# Fitting an antibody to a patch of aromatics and acids

Exposed aromatic rings invite a binder to cover them, but the glutamates beside them are costly to pull out of water without a polar partner. This site on a carboxypeptidase regulatory-like domain-containing protein from Polaribacter presents both to an antibody Fv.

Target sequence: MKSLKIIAILSFLFFLNRCEDNSNDKELIICTQNFVYGLAINLTEKTTANPINGNIIIVAKDGNYEETLENSDPNMSFYGAGERKGTYIVTVTADNYKTFVSEPIIVTADECHVTTEKRTFELELK

Starting Fv: VH: QVQLVQSGAEVKKPGASVKVSCKASGYTFTSTAIHWVRQAPGQGLEWMGRIIINLDDTKYAPRLQDRVTMTRDTSTSTVYMELSSLRSEDTAVYYCARFINSPYLKDYWGQGTTVTVSS VL: DVVMTQSPLSLPVTLGQPASISCKSSQSLVDSNGDTFLNWFQQRPGQSPRRLIYEASNRDSGVPDRFSGSGSGTDFTLKISRVEAEDVGVYYCMQMLRSPITFGQGTRLEIK

This is the structural model for those sequences.
Amino acid sequence: MKSLKIIAILSFLFFLNRCEDNSNDKELIICTQNFVYGLAINLTEKTTANPINGNIIIVAKDGNYEETLENSDPNMSFYGAGERKGTYIVTVTADNYKTFVSEPIIVTADECHVTTEKRTFELELK
Amino acid sequence: QVQLVQSGAEVKKPGASVKVSCKASGYTFTSTAIHWVRQAPGQGLEWMGRIIINLDDTKYAPRLQDRVTMTRDTSTSTVYMELSSLRSEDTAVYYCARFINSPYLKDYWGQGTTVTVSS
Amino acid sequence: DVVMTQSPLSLPVTLGQPASISCKSSQSLVDSNGDTFLNWFQQRPGQSPRRLIYEASNRDSGVPDRFSGSGSGTDFTLKISRVEAEDVGVYYCMQMLRSPITFGQGTRLEIK
């Protein structure tokens, strides 16, 4: 009889802790006001690991959704899927290189932002 | 070249509404957010809100939330900001802007649109 | 709202001399990942603003190296090592950790 009461008391304390864990005060996540890209794509030449120069076009496709990734500075990553989760196939075309097509890249999100999926693709010369 | 080109100056009476346009070119319009920032004469900058273009998702400054609406038209690469129930303190230059907290994209600002509210 | 407080509000500087602008936030601008959400903007007379510094200390592309940002948490500084005539204008700090996004009052830099 005493052991049953002890188990009940411990179970009650556990439930109280679980209730508090579900409060908005305990689980509130502060979301930044930034804009987060879901895709960050770097390119290198396969044999040299050098950066790719010249005309580069990177397209990300999720079913019927399609966008061209943006790069505003030399030697920076290409960015896209801004705040947009999805399953992306990325296609890279560049002067003098074979077309590269990625495996599916799954971009997920929490209640605030997407998680950036970083990739480095190695391009082969034609 | 990236450009954000805004509609022309407006003169309004108190109680009216104004709708300012911001046309984007030279970048992937749908994969960004556009902010609206205003500046009253001789004053600093006030953030009004932003729209995430791809998601058609808006967030507004709480002091303006009941009076401001931001929309976009992806077929024309244009964002709109409409401010209703105008007051004299709404007299300002209104800017659209693209900015983020990261190294990846340069900020760009429209040329500004002067809105004058006078009785 | 996160309050951003700049000092000084008026900053006359002799050409070629250094300038320093303080920005204090009412809350920490560092997120759980250690990233800082503080930007500096310059507005030249009659122009739209432009960003100089992102993430407290990183210079934007095309910004002269005489501009530098420093600080963490709630205390931030923009420095100009040698003021040039083209640096005349108003400088704003901005936070984008919390909604609403807020700016400091601005610091007017002038050549004396």

All structures and binding changes here are computed predictions, unconfirmed by measurement. Numbering runs sequentially along each chain, not by an antibody scheme. Binder residues are labelled heavy or light, and all others are the target's.

Initially, the heavy loops surround target F35 and reach toward E70 and Y79, while the light chain lies along I30 to N34. Each candidate is built on the current lead, the best design so far.

## The acidic patch and the surrounding loops

Q: Heavy S31 only grazes F35, Y37 and E67, and heavy N101 makes a backbone hydrogen bond to N34. Does heavy S31I with heavy N101F damage the interface?

A: No, predicted binding holds, and the lead stays. The isoleucine rests on Y37 and E70 and bonds to Y37 through its backbone, while the phenylalanine meets N34. Heavy R98 loses its salt bridge to E70, perhaps cancelling those gains.

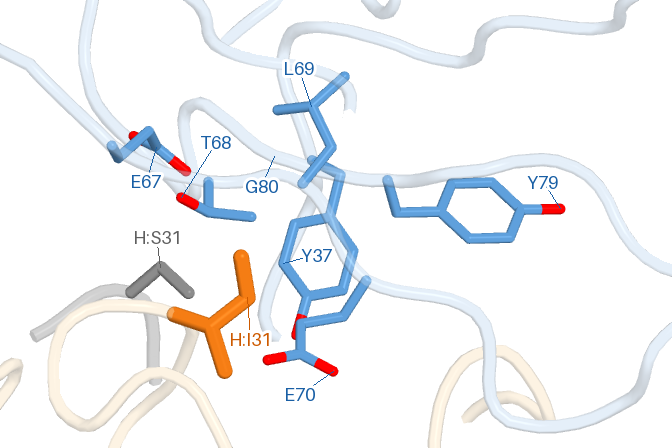
Heavy S31I near target Y37, E67 and E70, with the old side chain gray, the new one orange and target residues blue. Throughout, dashed lines are the polar contacts of just the one model drawn; the discussion ignores those that don't recur across predictions.

Q: Heavy N54 lies against Y65 and R84, and light L97 against T32. Do heavy N54Q and light L97T improve affinity?

A: No, predicted affinity is steady, and neither is kept. Glutamine retains both neighbours. Threonine scarcely reaches T32, but light D31 now meets it and may compensate.

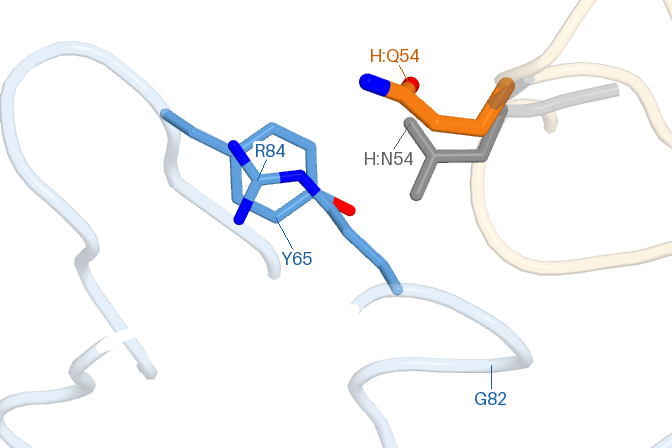
Heavy N54Q beside target Y65, G82 and R84.

Q: Heavy S31 sits loosely by E67, heavy R98 pairs with E70, and light S99 touches Q33. Should a candidate with heavy S31R, heavy R98W and light S99T bind worse than the current lead?

A: Yes, it is expected to bind worse. The new arginine forms a salt bridge with E67 and threonine hydrogen-bonds to Q33, but tryptophan gives up E70 and merely brushes Y37. That bulky, uncharged replacement may be costly, though it is not tested alone.

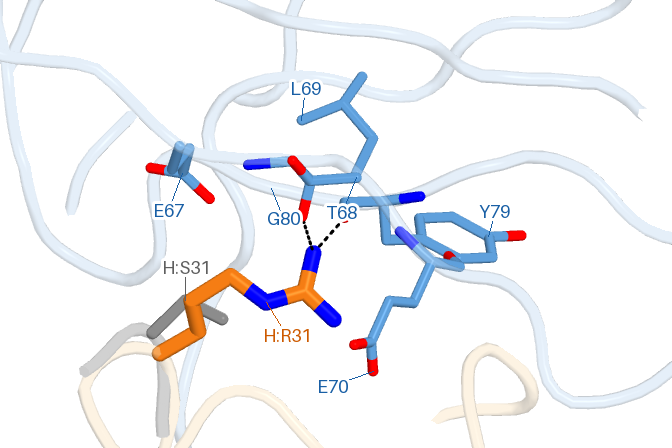
Heavy S31R near target E67, T68 and E70.

Q: Light R98 contacts I30, light S99 contacts Q33, and heavy S31 skims the target. How do heavy S31W, light R98N and light S99V affect the thermodynamic favourability of binding?

A: It is predicted to fall sharply. No reliable bound arrangement emerges, so contacts cannot explain the drop.

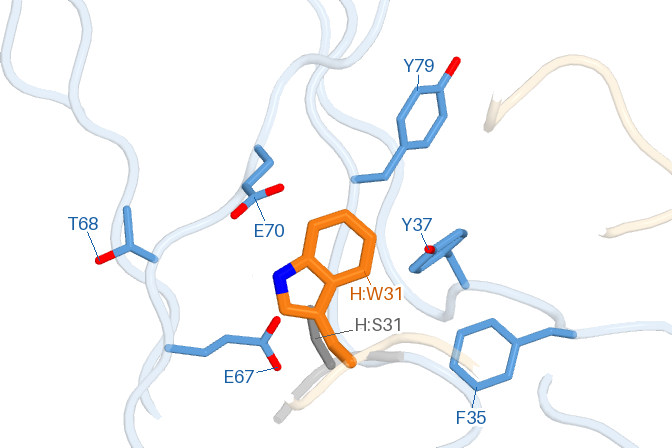
Heavy S31W with target F35, Y37 and E67.

Q: Heavy S31 hardly engages E67, while heavy N54 leans on Y65 and R84. Would heavy S31K with heavy N54L be a gain or a loss?

A: A predicted loss, so the starting design still leads. Lysine pairs with E67 and adds hydrogen bonds to Y37 and T68, but leucine loses Y65 and heavy R98 parts from E70. An exposed salt bridge may repay little of the cost of shedding water.

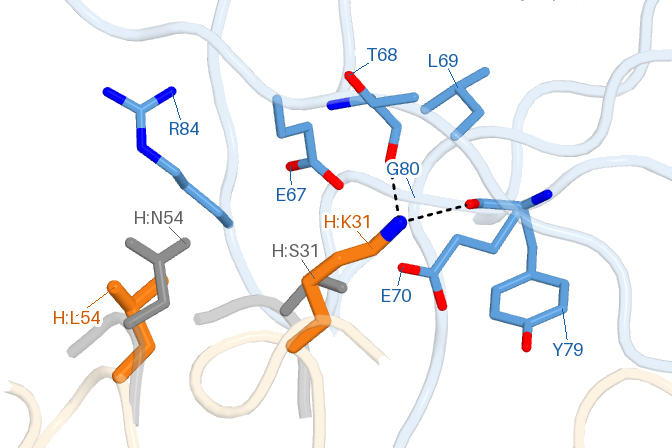
Heavy S31K and heavy N54L with target E67, T68, E70 and R84.

## CDR-H3 and the light-chain loops

Q: Heavy N101 bonds through its backbone to N34. Heavy Y104 does likewise to S72 and lies against M76 and Y79. Do heavy N101D and heavy Y104G leave binding unchanged?

A: No, predicted binding goes up, and both mutations enter the lead. Aspartate only skims N34, while glycine makes a backbone-to-backbone hydrogen bond with D73. Heavy I100 now meets Y37 and heavy S102 meets Y79, suggesting that the loop settles differently. Neither mutation can take the credit alone.

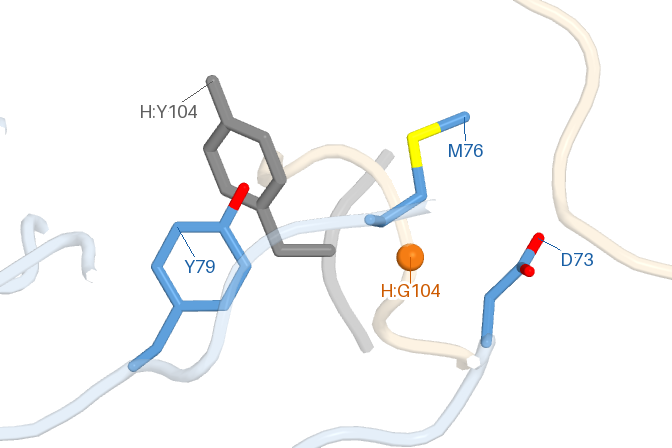
Heavy Y104G near target D73, M76 and Y79.

Q: Light M96 holds Q33 backbone to backbone, light R98 touches I30, and light S99 rests on Q33. Do light M96L, light R98Q and light S99A damage the interface?

A: No, they are predicted to benefit binding, and all are carried forward. Leucine keeps the backbone bond and contacts N34 as well as Q33. Glutamine stays on I30 and alanine on Q33. A closer fit to this target loop may explain their joint gain.

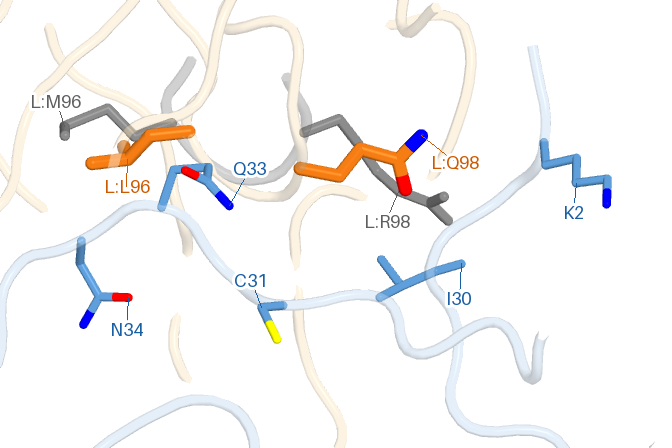
Light M96L and light R98Q beside target I30, Q33 and N34.

Q: In this lead, heavy G104 only brushes S72, D73 and M76, light F37 covers T32 and N34, and light Q98 meets I30. Do heavy G104D, light F37Q and light Q98K improve affinity?

A: No, predicted affinity drops steeply. Aspartate hydrogen-bonds to S72 and Y79, and lysine keeps I30, but glutamine loses N34. Heavy S31 and heavy N54 also lose hydrogen bonds. Placing a carboxylate near target D73 may contribute, although the cause is not isolated.

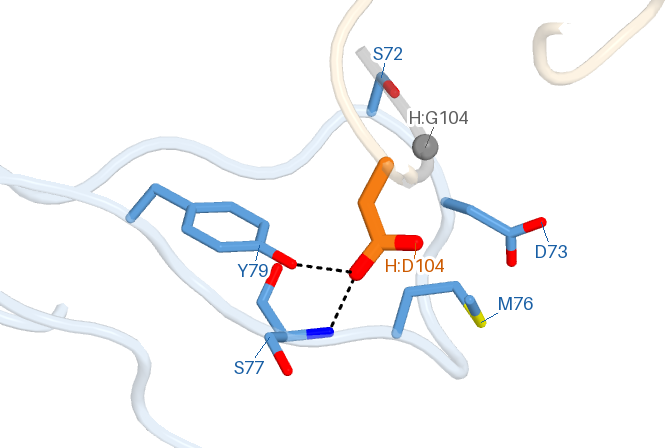
Heavy G104D among target S72, D73, M76 and Y79.

## Around target Y65 and E70

Q: Heavy T30 scarcely reaches Y65, whereas heavy N54 now hydrogen-bonds to it and touches R84. Should heavy T30I with heavy N54L bind worse than the current lead?

A: No, it is expected to bind about equally, and the lead stands. Isoleucine remains peripheral, and leucine keeps only R84. The bond to Y65 appears dispensable.

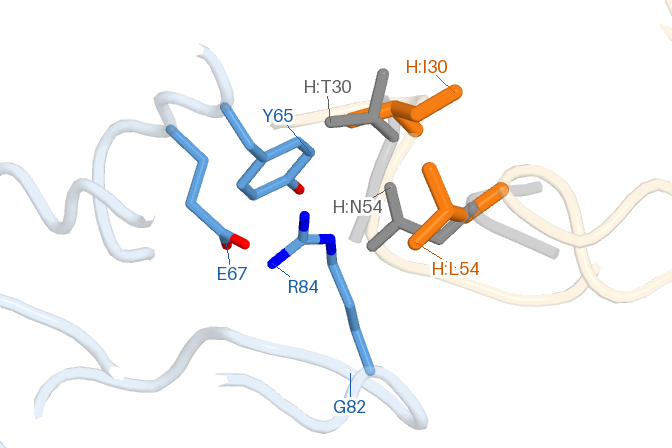
Heavy N54L and heavy T30I near target Y65, E67 and R84.

Q: Heavy Y27 grazes E70, heavy R98 forms a salt bridge with it, and light F37 lies over T32 and N34. How do heavy Y27F, heavy R98K and light F37N affect the favourability of binding?

A: It is computed to be about the same, so none is adopted. Phenylalanine stays marginal, and lysine preserves the salt bridge, suggesting that either positive side chain serves. Asparagine makes little contact, but heavy D101 picks up N34, possibly compensating.

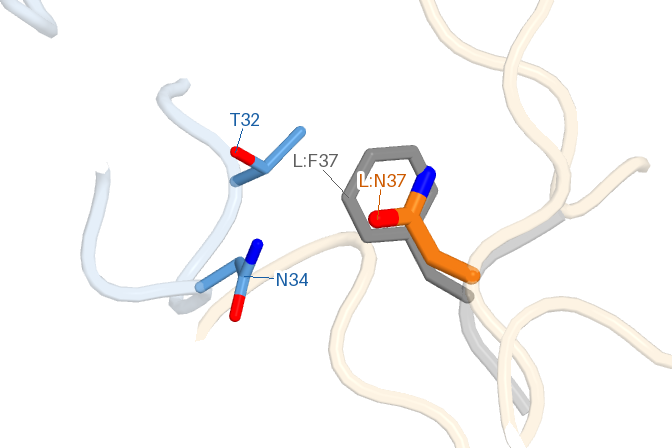
Light F37N beside target T32 and N34.

## The aromatic centre and its flanks

Q: Heavy S102 sits against Y79, and light Q98 against I30. Would heavy S102G with light Q98S be a gain or a loss?

A: Neither, by prediction, and the lead is retained. Both smaller residues largely disengage. The antibody shifts, bringing heavy L105 to N71 and the backbone of heavy K106 to S72, which may offset the losses.

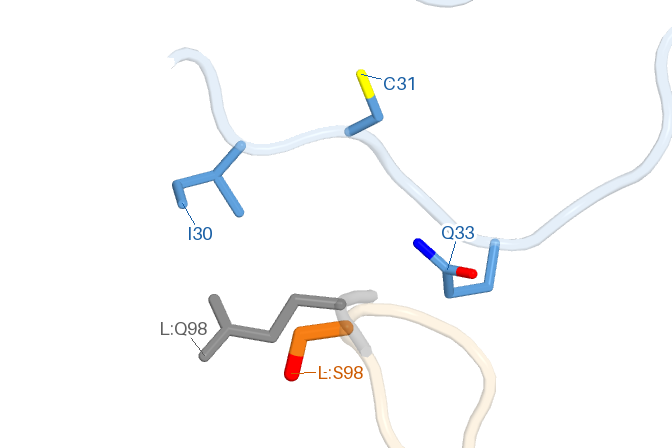
Light Q98S near target I30, C31 and Q33.

Q: Heavy S102 contacts Y79, and light A99 contacts Q33. Do heavy S102E and light A99Q leave binding unchanged?

A: No, predicted binding goes down. Glutamate reaches Y37 and Y79, and glutamine keeps Q33, yet heavy I100 leaves F35 and heavy P103 loses a backbone bond to Y79. The longer side chains may displace their neighbours.

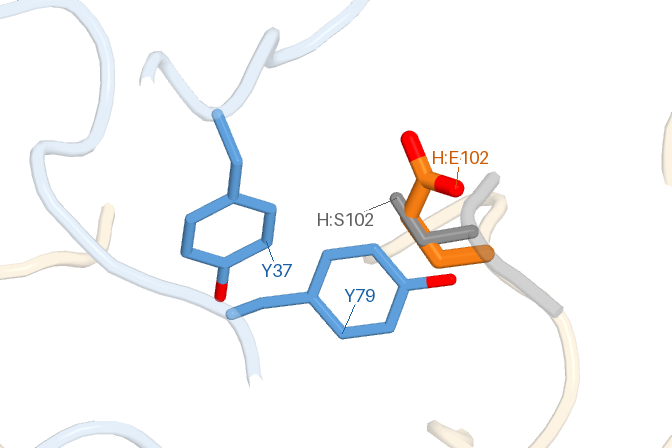
Heavy S102E beside target Y37 and Y79.

Q: Heavy N54 engages Y65 and R84, while heavy I100 spans F35 and Y37. Do heavy N54A and heavy I100Y damage the interface?

A: Yes, binding is expected to suffer. Alanine hardly reaches R84, and tyrosine keeps Y37 but not F35. Poorer packing at either place could be responsible.

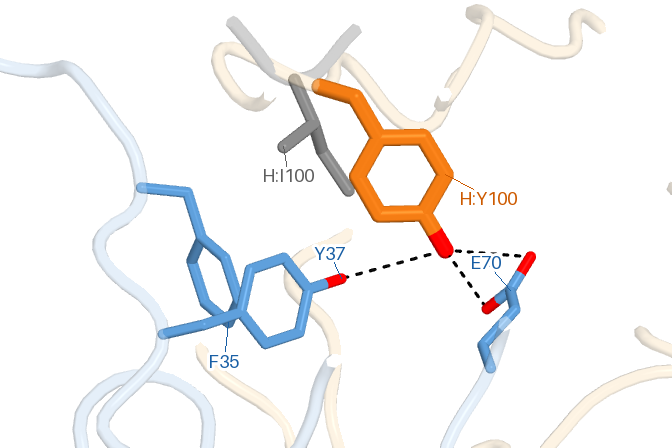
Heavy I100Y with target F35, Y37 and E70.

Q: Heavy N54 bonds to Y65 and rests on R84, while heavy G104 sits loosely by S72, D73 and M76. Do heavy N54H and heavy G104Y improve affinity?

A: Yes, predicted affinity improves, and this candidate becomes the lead. Histidine keeps R84 and hydrogen-bonds to the backbone of G82 and E83. The restored tyrosine lies against Y37, M76 and Y79, and the antibody shifts so that heavy F99 meets F35. Polar anchoring and aromatic packing may both help, and glycine evidently is not required at heavy 104.

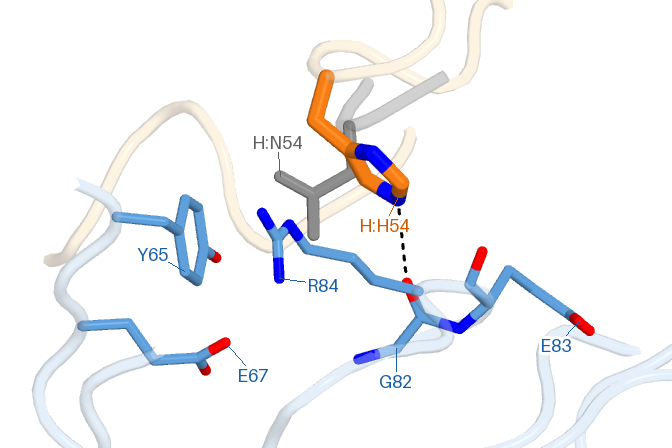
Heavy N54H near target Y65, G82, E83 and R84.

## The whole interface

That last candidate is the overall best, predicted to bind far better than the start, with a confidently modelled interface. It carries heavy N54H, heavy N101D, light M96L, light R98Q and light S99A.

Final Fv: VH: QVQLVQSGAEVKKPGASVKVSCKASGYTFTSTAIHWVRQAPGQGLEWMGRIIIHLDDTKYAPRLQDRVTMTRDTSTSTVYMELSSLRSEDTAVYYCARFIDSPYLKDYWGQGTTVTVSS VL: DVVMTQSPLSLPVTLGQPASISCKSSQSLVDSNGDTFLNWFQQRPGQSPRRLIYEASNRDSGVPDRFSGSGSGTDFTLKISRVEAEDVGVYYCMQLLQAPITFGQGTRLEIK

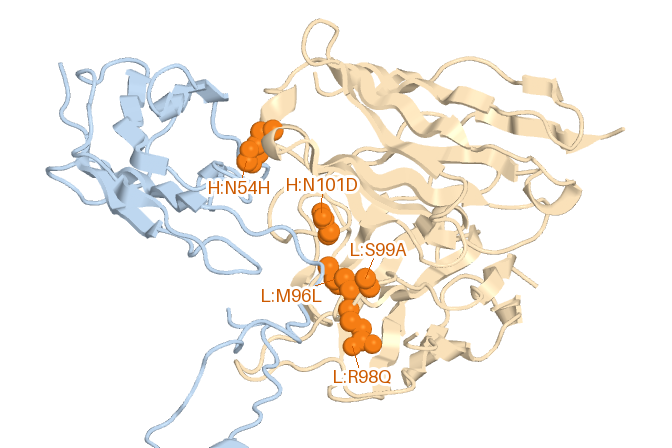
The final complex, with the target pale blue, the binder pale orange and side chains that differ from the start as orange spheres.

The predictions favour hydrophobic and aromatic cover over target F35, Y37 and Y79, supplied by heavy A33, I52, F99, Y104 and L105. At the edges, they favour a positive side chain at heavy 98 for E70, and one at heavy 54 long enough to reach R84, with histidine also bonding to the nearby backbone. Along target Q33 and N34, the best design uses leucine at light 96 and a small alanine at light 99.

The cautions are less certain, because every mutation is tried in combination. Predicted binding falls in each candidate with arginine, lysine or tryptophan at heavy 31, or anything larger than serine at light 99. It also falls with an acid at heavy 102 or 104, and with alanine at heavy 54 alongside tyrosine at heavy 100. Overall, the predictions favour close packing and backbone hydrogen bonds over extra salt bridges to this acidic surface.